# Designing a nanobody against the ribonuclease VapC

VapC is a bacterial ribonuclease, the toxin of a toxin–antitoxin pair. The site considered here consists of short stretches of strand, the helices beside them and their connecting loops, with both charged and nonpolar side chains.

Target sequence: MSAKLVFVDTSAWIEYLNKTSHPAVKEVEESLMLNTAVTCKIVLAELLQGAKSEKEVELIKDLPSVVKVLEESPVVWQDAGLLANRLRKHGKTISLIDCYLAVLAKENKAAILTLDKHFEVIGNYI

The binder is a nanobody of 126 residues, numbered sequentially rather than by an antibody scheme.

Starting sequence: QVQLQESGGGLVAAGGSLRLSCAASGNVDSIRRYGWYRQAPGKERELVASIASAGRTNYADSVKGRFTISRDNAKNTVYLAMASLKPEDTAVYYCAATAIIFLDFDEPPENIFDYWGQGTQVTVSS

The predicted pose of the binder on its target:
């Protein structure tokens, strides 16, 4: 009886933490309620990089208590590099980090929840 | 806000064809995915097909090979072409849309749609 894991990326976390009117906020809330929300260390680092107060830092540091921080397999960075290379050869300039997030989510059977349009492009090549 | 209006429903004989249309208005540039859902009397609403802005499609097993979802970005309209219709396809068909990018590598999109049309009745007679 397992629900689909939901990888919440930096952009979706920002909407949630700021309590905006974006529909992604409801989906983040639902994934937290269902205990299906996952993320990774790079996303947490990006959130900390952008934090504006010590209260925000404390909130972000506490996220791992309610969100699973995914572990990477030994090949995830190699596969991310190969994906980025394939995208470039088809004329798509996509950051290595976005490719890494896509590969990590896929190997963990998680869907990606994001506002970043690059993931729509990645979906066609992964 | 996004508004969706379905059209093209009606009565059709078994084995026949029908083409549903869904016109989107309002903040249509925010839409990342459209879906068609249906609800038969006494049954729960179910996904029939979806299409992302990048063109990736998904279909329910019950309609695969018979139904085709397509999109005309210039007209902000999504279509459901239904062929080889069966009495069990009888339902109210709803157009849905979302501004969320939810990339699922293994399964059809979950119900993440925030905008819904009023529905159009499709009745397939024997």
């Amino acid at each position: 009886m397992s629900a689909k894991l939901v990888f919440v990326d930096t952009s979706a976390w920002i909407e949630y933490l700021n309590k905006t009117s974006h529909p992604a906020v409801k989906e983040v809330e639902e994934s937290l309620m269902l205990n299906t929300a996952v993320t990774c260390k790079i996303v947490l680092a990006e959130l900390l990089q952008g934090a504006k107060s010590e209260k925000e830092v404390e909130l972000i540091k506490d996220l791992p208590s309610v969100v699973k921080v995914l572990e990477e397999s030994p090949v995830v960075w190699q596969d991310a590099g190969l994906l980025a290379n394939r995208l470039r050869k088809h004329g798509k300039t996509i950051s290595l980090i976005d490719c890494y997030l896509a590969v990590l989510a896929k190997e963990n059977k998680a869907a990606i929840l994001t506002l970043d349009k690059h993931f729509e492009v990645i979906g066609n090549y992964i | 806000q996004v508004q969706l209006q379905e059209s093209g429903g009606g009565l059709v004989a078994a084995g026949g064809s029908l083409r549903l249309s869904c016109a989107a208005s309002g903040n249509v540039d925010s839409i990342r995915r459209y879906g068609w859902y249906r609800q038969a009397p006494g049954k729960e609403r179910e996904l029939v097909a979806s299409i992302a802005s990048a063109g990736r499609t998904n279909y329910a097993d019950s309609v695969k090979g018979r139904f085709t979802i397509s999109r005309d970005n210039a007209k902000n309209t999504v279509y459901l072409a239904m062929a080889s219709l069966k009495p069990e396809d009888t339902a109210v068909y709803y157009c849905a849309a979302t501004a969320i990018i939810f990339l699922d590598f293994d399964e059809p999109p979950e119900n993440i749609f925030d905008y819904w049309g009023q529905g159009t009745q499709v009745t397939v007679s024997s």

Every structure and binding effect described here is computed, and none is measured. Each step makes substitutions in the parent sequence, meaning the best design so far, and is compared with it. The starting nanobody has no reliably modelled position on the target.

## CDR2 and the long CDR3 loop

What does A54->S + F113->Y do, adding a hydroxyl to each of CDR2 and CDR3? The pair is expected to hurt. Both versions lack a dependable pose, so contacts cannot explain the difference, and the starting sequence remains the parent.

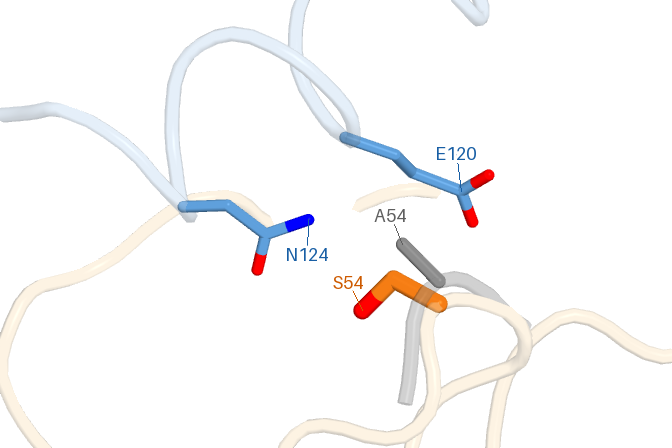
A54->S near target E120 and N124, with the old side chain gray, the new one orange and target residues blue, as in all close-ups. Only one of the repeated predictions is pictured each time, with dashes for its possible hydrogen bonds; the discussion ignores those that don't recur across predictions.

How does F105->Y fare in CDR3? It underperforms in silico and is dropped. Tyrosine keeps the ring but adds a polar tip, which can be costly to bury. With neither version convincingly docked, that explanation is only a guess.

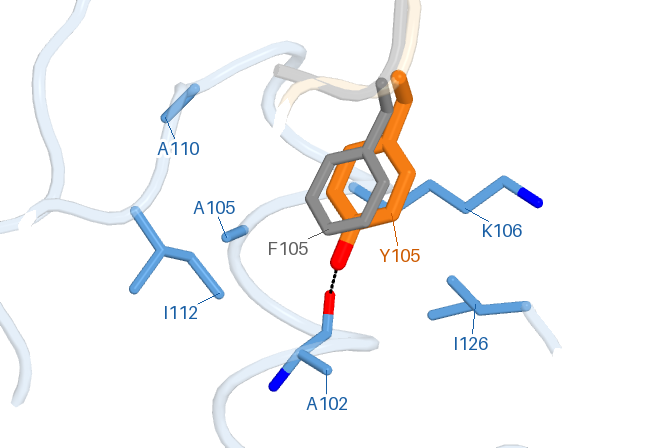
F105->Y with target A102, A105, K106, A110, I112 and I126.

What follows from F102->R + N111->G, both in CDR3? The calculation favors the pair, and it enters the parent sequence. The nanobody now takes a defined position, with R102 lying against target A111, while G111 makes no lasting contact. Arginine offers a long nonpolar stem with a tip that tolerates water, and glycine may let the loop bend more freely. Either could be responsible.

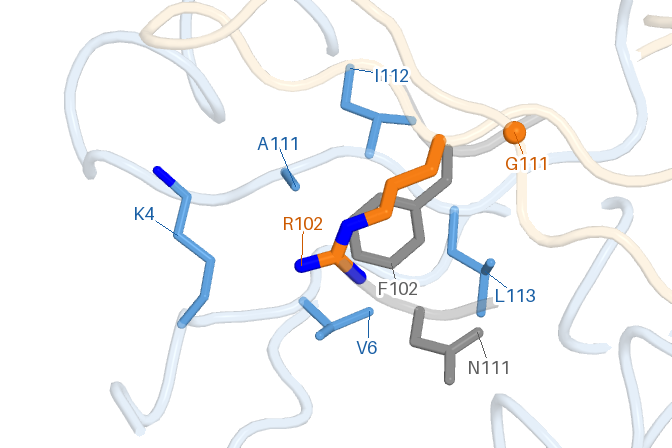
F102->R + N111->G with target K4, V6, A111, I112 and L113.

## CDR3 along the target strand

What happens with R102->T + L103->F? This step is predicted to destabilize the complex greatly, and it is discarded. In the parent, L103 forms a backbone-to-backbone hydrogen bond with target I112, and its side chain rests against target I112, F119 and G123. The variant has no reliable pose. A rigid ring may crowd that space, although replacing R102 with a short, branched residue could also be the cause.

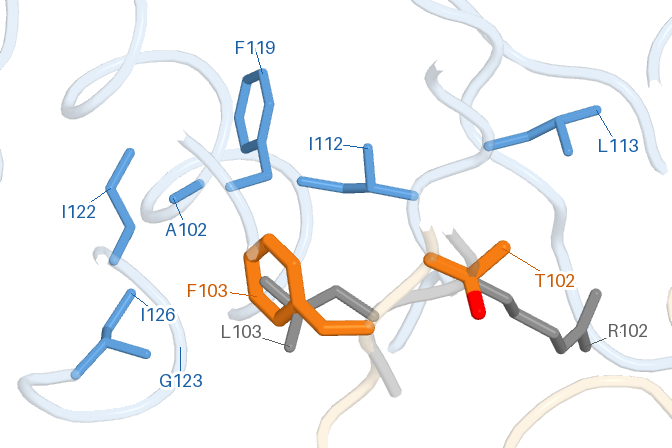
R102->T + L103->F with target I112, L113, F119 and G123.

What is the effect of I101->V, which removes a single carbon from a CDR3 side chain? The modelled interaction gets much stronger, and valine is carried forward. Position 101 keeps its backbone hydrogen bond to target T114 and its packing against target T114 and E120, while trading target K117 for F119. Next door, R102 leaves target A111 for a salt bridge with target E27, a residue that the binder's I112 stops touching.

Both isoleucine and valine branch at the beta carbon and suit an extended strand. The smaller one plausibly lets CDR3 settle more comfortably along the target's backbone, though these modest contact changes do not fully explain so large a gain.

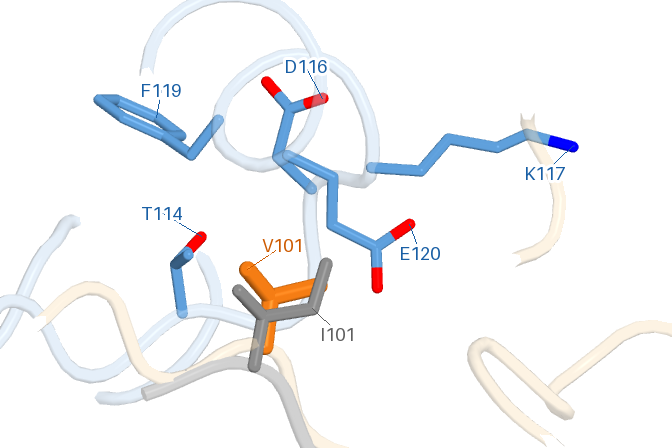
I101->V with target T114, D116, K117, F119 and E120.

How does A52->S + A99->G + V101->I + E110->K compare, with one substitution in CDR2 and three in CDR3? It is disfavored by the calculation, so the parent stands. S52 gains a hydrogen bond to target E120, which alanine only grazes. However, G99 merely brushes target H22 and L115, whereas A99 packs against target H22 and hydrogen-bonds to it through the backbone. I101 returns from target F119 to K117, and position 110 stays out of contact. Undoing the valine is a likely contributor, given the previous step.

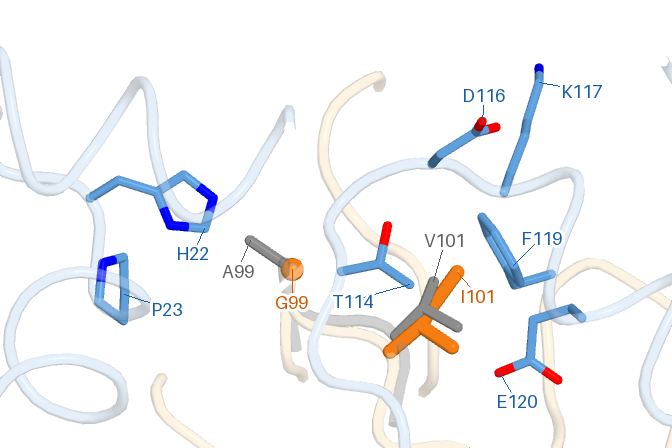
V101->I + A99->G with target H22, P23, T114, K117, F119 and E120.

## The base of CDR3 and the helix at target P23

What does A99->E do by itself? It is expected to hurt and is set aside. Alanine's packing and backbone hydrogen bond with target H22 give way to glancing contact with target H22 and P23. In this parent, the longer, charged side chain seems to give up a close fit without finding a partner.

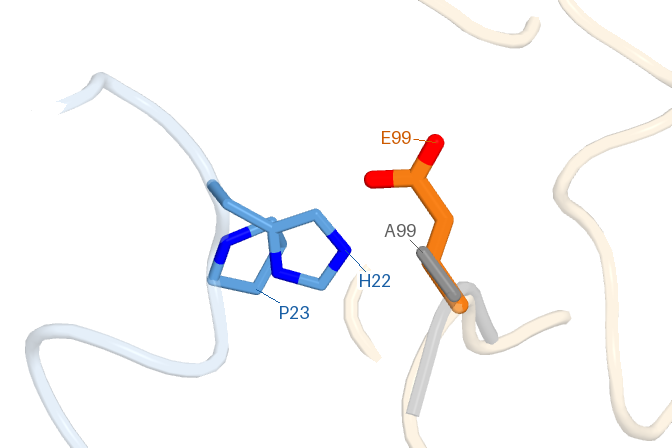
A99->E beside target H22 and P23.

What comes of I100->V + E110->G in CDR3? The predicted interaction is essentially unchanged, and the parent is retained. V100 keeps isoleucine's contacts with target P23 and A24 and adds target L113, while the binder's Y115 loses touch with target P23. Position 110 has no persistent contact in either form. The nonpolar patch beside position 100 appears to accept either branched side chain.

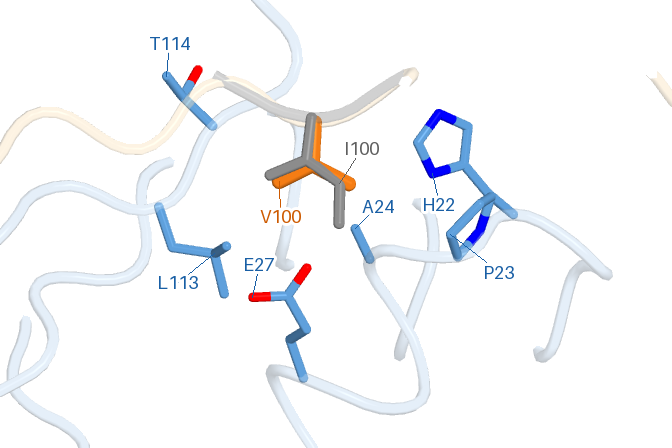
I100->V with target H22, P23, A24, E27, L113 and T114.

## The CDR loops across the site

How does the binder respond to S53->K + V101->N + L103->V + F105->D? It underperforms in silico by a wide margin and is rejected. No dependable pose remains. In the parent, S53 of CDR2 hydrogen-bonds to target E120, V101 and L103 pair with the target strand, and F105 lies against target A105, K106, I112 and I126. Putting polar groups at 101 and 105 while shortening 103 probably strips away much of the hydrophobic contact, but no single substitution can be blamed.

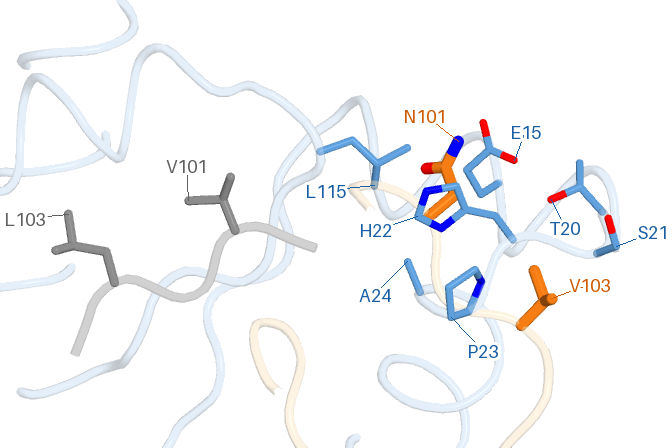
V101->N + L103->V, overlaid on the parent's pose, with target E15, T20, S21, H22, P23, A24 and L115.

What about F113->Y alone? The calculation is indifferent to it, and the parent stays. Neither ring holds a contact with the target, yet other contacts shift. R32 in CDR1 swaps a hydrogen bond to the backbone of target L115 for a salt bridge with target E120, and the backbone of A54 bonds to target N124. Meanwhile, A99 loses its hydrogen bond to target H22, and I100 moves from target A24 to E27. These gains and losses apparently cancel.

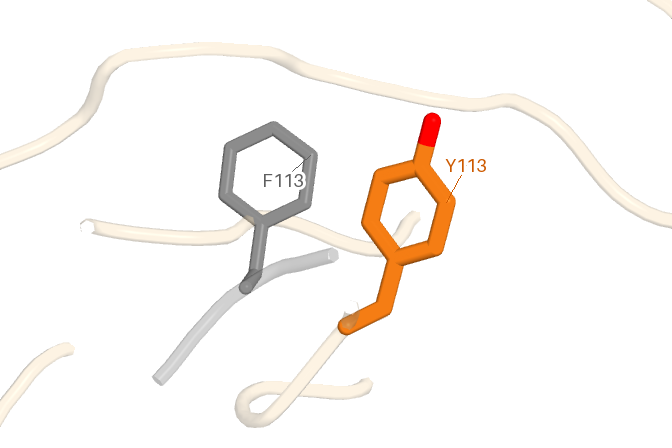
F113->Y, with no target residue near enough to draw.

What is the result of R32->Y + R56->E + L103->I + D114->F, spanning all three CDRs? The modelled interaction gets much weaker, and none is kept. The variant cannot be placed reliably. In the parent, R32 bonds to the backbone of target L115 and leans on target K117, R56 hydrogen-bonds to target N124, and D114 touches target P23. Removing both arginines may be costly near the acidic target E120. Isoleucine also moves the branch point at 103, which could spoil the fit against target I112 and G123.

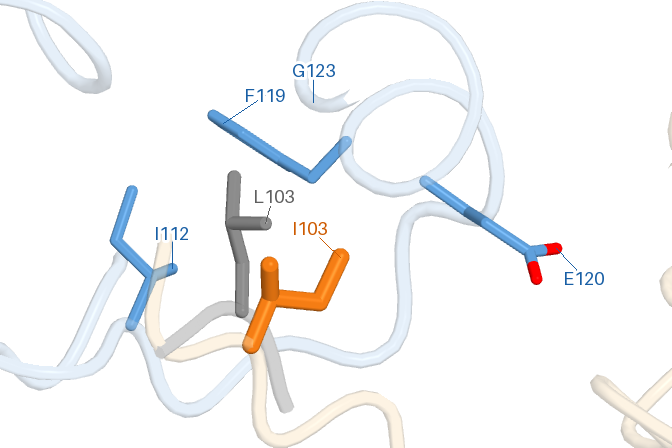
L103->I with target I112, F119, E120 and G123.

Where does L103->F + D106->N lead? It is strongly disfavored by the calculation and is discarded. The defined pose disappears, along with leucine's strand contacts and the salt bridge from D106 to target K4, which neutral asparagine cannot make. Phenylalanine, valine and isoleucine at 103 have all appeared in variants that lose the pose. That suggests leucine's shape matters, although other substitutions accompany it each time.

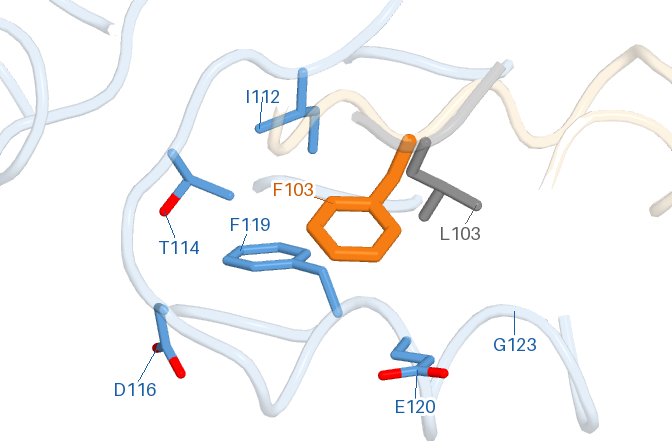
L103->F with target I112, T114, D116, F119, E120 and G123.

## The flanks of CDR3

Does T98->S, at the start of CDR3, change the prediction? It makes no appreciable difference in silico, so the parent is unchanged. Neither side chain stays in contact with the target, which fits the loss of a methyl group having little effect.

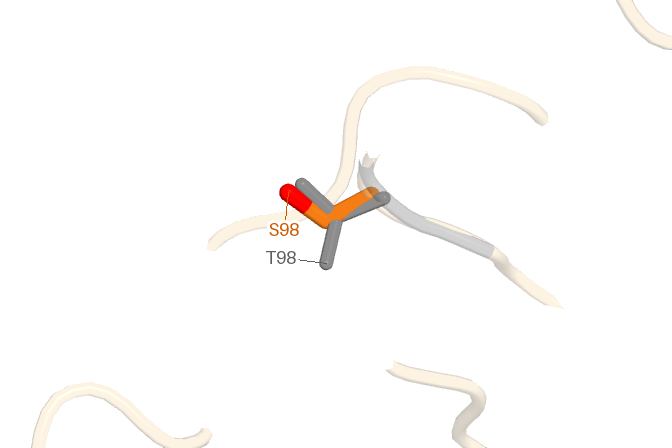
T98->S, with no target residue close enough to show.

What happens when T98->S + A99->E + I100->V + F113->Y are made together? The combination is predicted to stabilize the complex and becomes the parent sequence. E99 packs against target P23 instead of H22, and V100 contacts target P23 and E27, giving up target A24. S98 and Y113 remain out of contact.

Elsewhere, R32 exchanges target L115 for the salt bridge with target E120, the backbone of A54 bonds to target N124, and R56 bonds to the backbone of target G123. V101 lets go of target F119, and D114 of target P23. The shifts at R32 and A54 also occur with F113->Y alone, without benefit, and A99->E alone is disfavored. The gain therefore seems to depend on the combination, perhaps through a small repositioning of the loops.

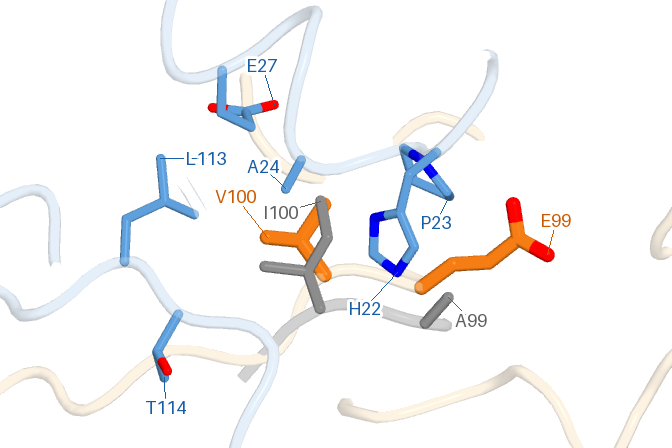
A99->E + I100->V with target H22, P23, A24, E27, L113 and T114.

How does E99->R + V100->P fare? It is expected to hurt badly, and the parent is kept. With no reliable pose, the contacts of E99 with target P23 and of V100 with target P23 and E27 are no longer seen. Proline restricts the backbone and may distort the strand pairing that begins at 101. Reversing the charge at 99 may contribute too.

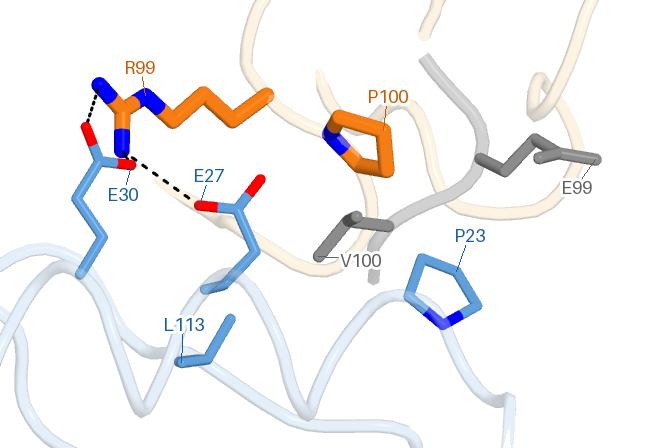
E99->R + V100->P with target P23, E27, E30 and L113.

What does E107->D + E110->G do farther along CDR3? It outperforms the parent in silico and is adopted. The substituted positions offer little explanation: D107 only skims target K4, to which E107 makes a backbone hydrogen bond, and position 110 remains out of contact.

The new contacts lie elsewhere. R33 of CDR1 takes over from R102 in the salt bridge with target E27, V100 reaches target L113, and F105 adds target A102, while D104 leaves target A111. A shorter side chain and a flexible glycine may let the loop relax, though their effects cannot be separated.

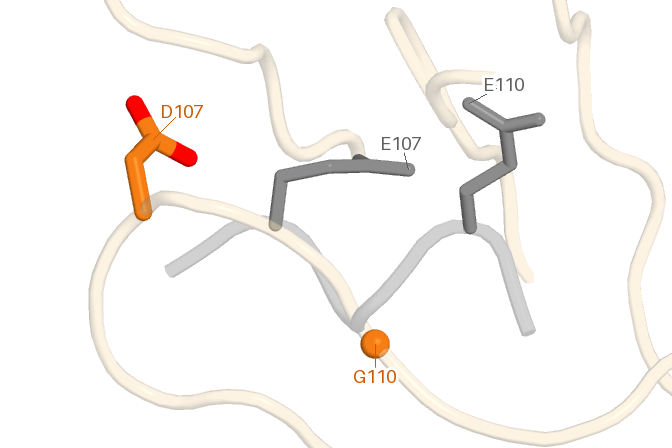
E107->D + E110->G, with no target residue within drawing range.

## The whole interface

This last variant is the best design overall. It has a confidently modelled interface and far outperforms the start in silico, carrying T98->S + A99->E + I100->V + I101->V + F102->R + E107->D + E110->G + N111->G + F113->Y, all in CDR3.

Final sequence: QVQLQESGGGLVAAGGSLRLSCAASGNVDSIRRYGWYRQAPGKERELVASIASAGRTNYADSVKGRFTISRDNAKNTVYLAMASLKPEDTAVYYCAASEVVRLDFDDPPGGIYDYWGQGTQVTVSS

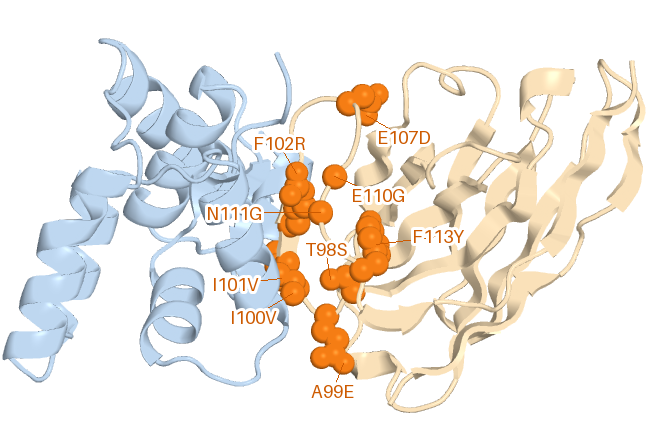
The final complex, with the target pale blue, the binder pale orange and side chains that differ from the start as orange spheres.

The predictions favor a CDR3 that runs alongside the target strand, with the backbones of binder positions 101 and 103 bonded to target T114 and I112. Valine is preferred to isoleucine at 101, the clearest gain from a single substitution. Nonpolar packing surrounds this pairing: a branched residue at 100 covers target P23, A24 and L113, leucine at 103 meets target I112 and G123, and phenylalanine at 105 lies against target A102, A105, K106, I112 and I126. Arginine at 102, beside target A111, is favored together with glycine at 111.

Around that core, the model pairs binder R32 with target E120, R33 with target E27, D104 with target K4 and D114 with target K26. Binder A54 and R56 hydrogen-bond to target N124 and G123, and binder I112 packs along the target helix at K26, E27 and E30.

The calculations argue against replacing L103, placing proline at 100, making 101 or 105 polar, or removing R32, R56 or the charge at 106, although most of that evidence comes from combined substitutions. Positions 98, 110 and 113 make no lasting contact and appear more tolerant, but changes there are best judged with the rest of the loop.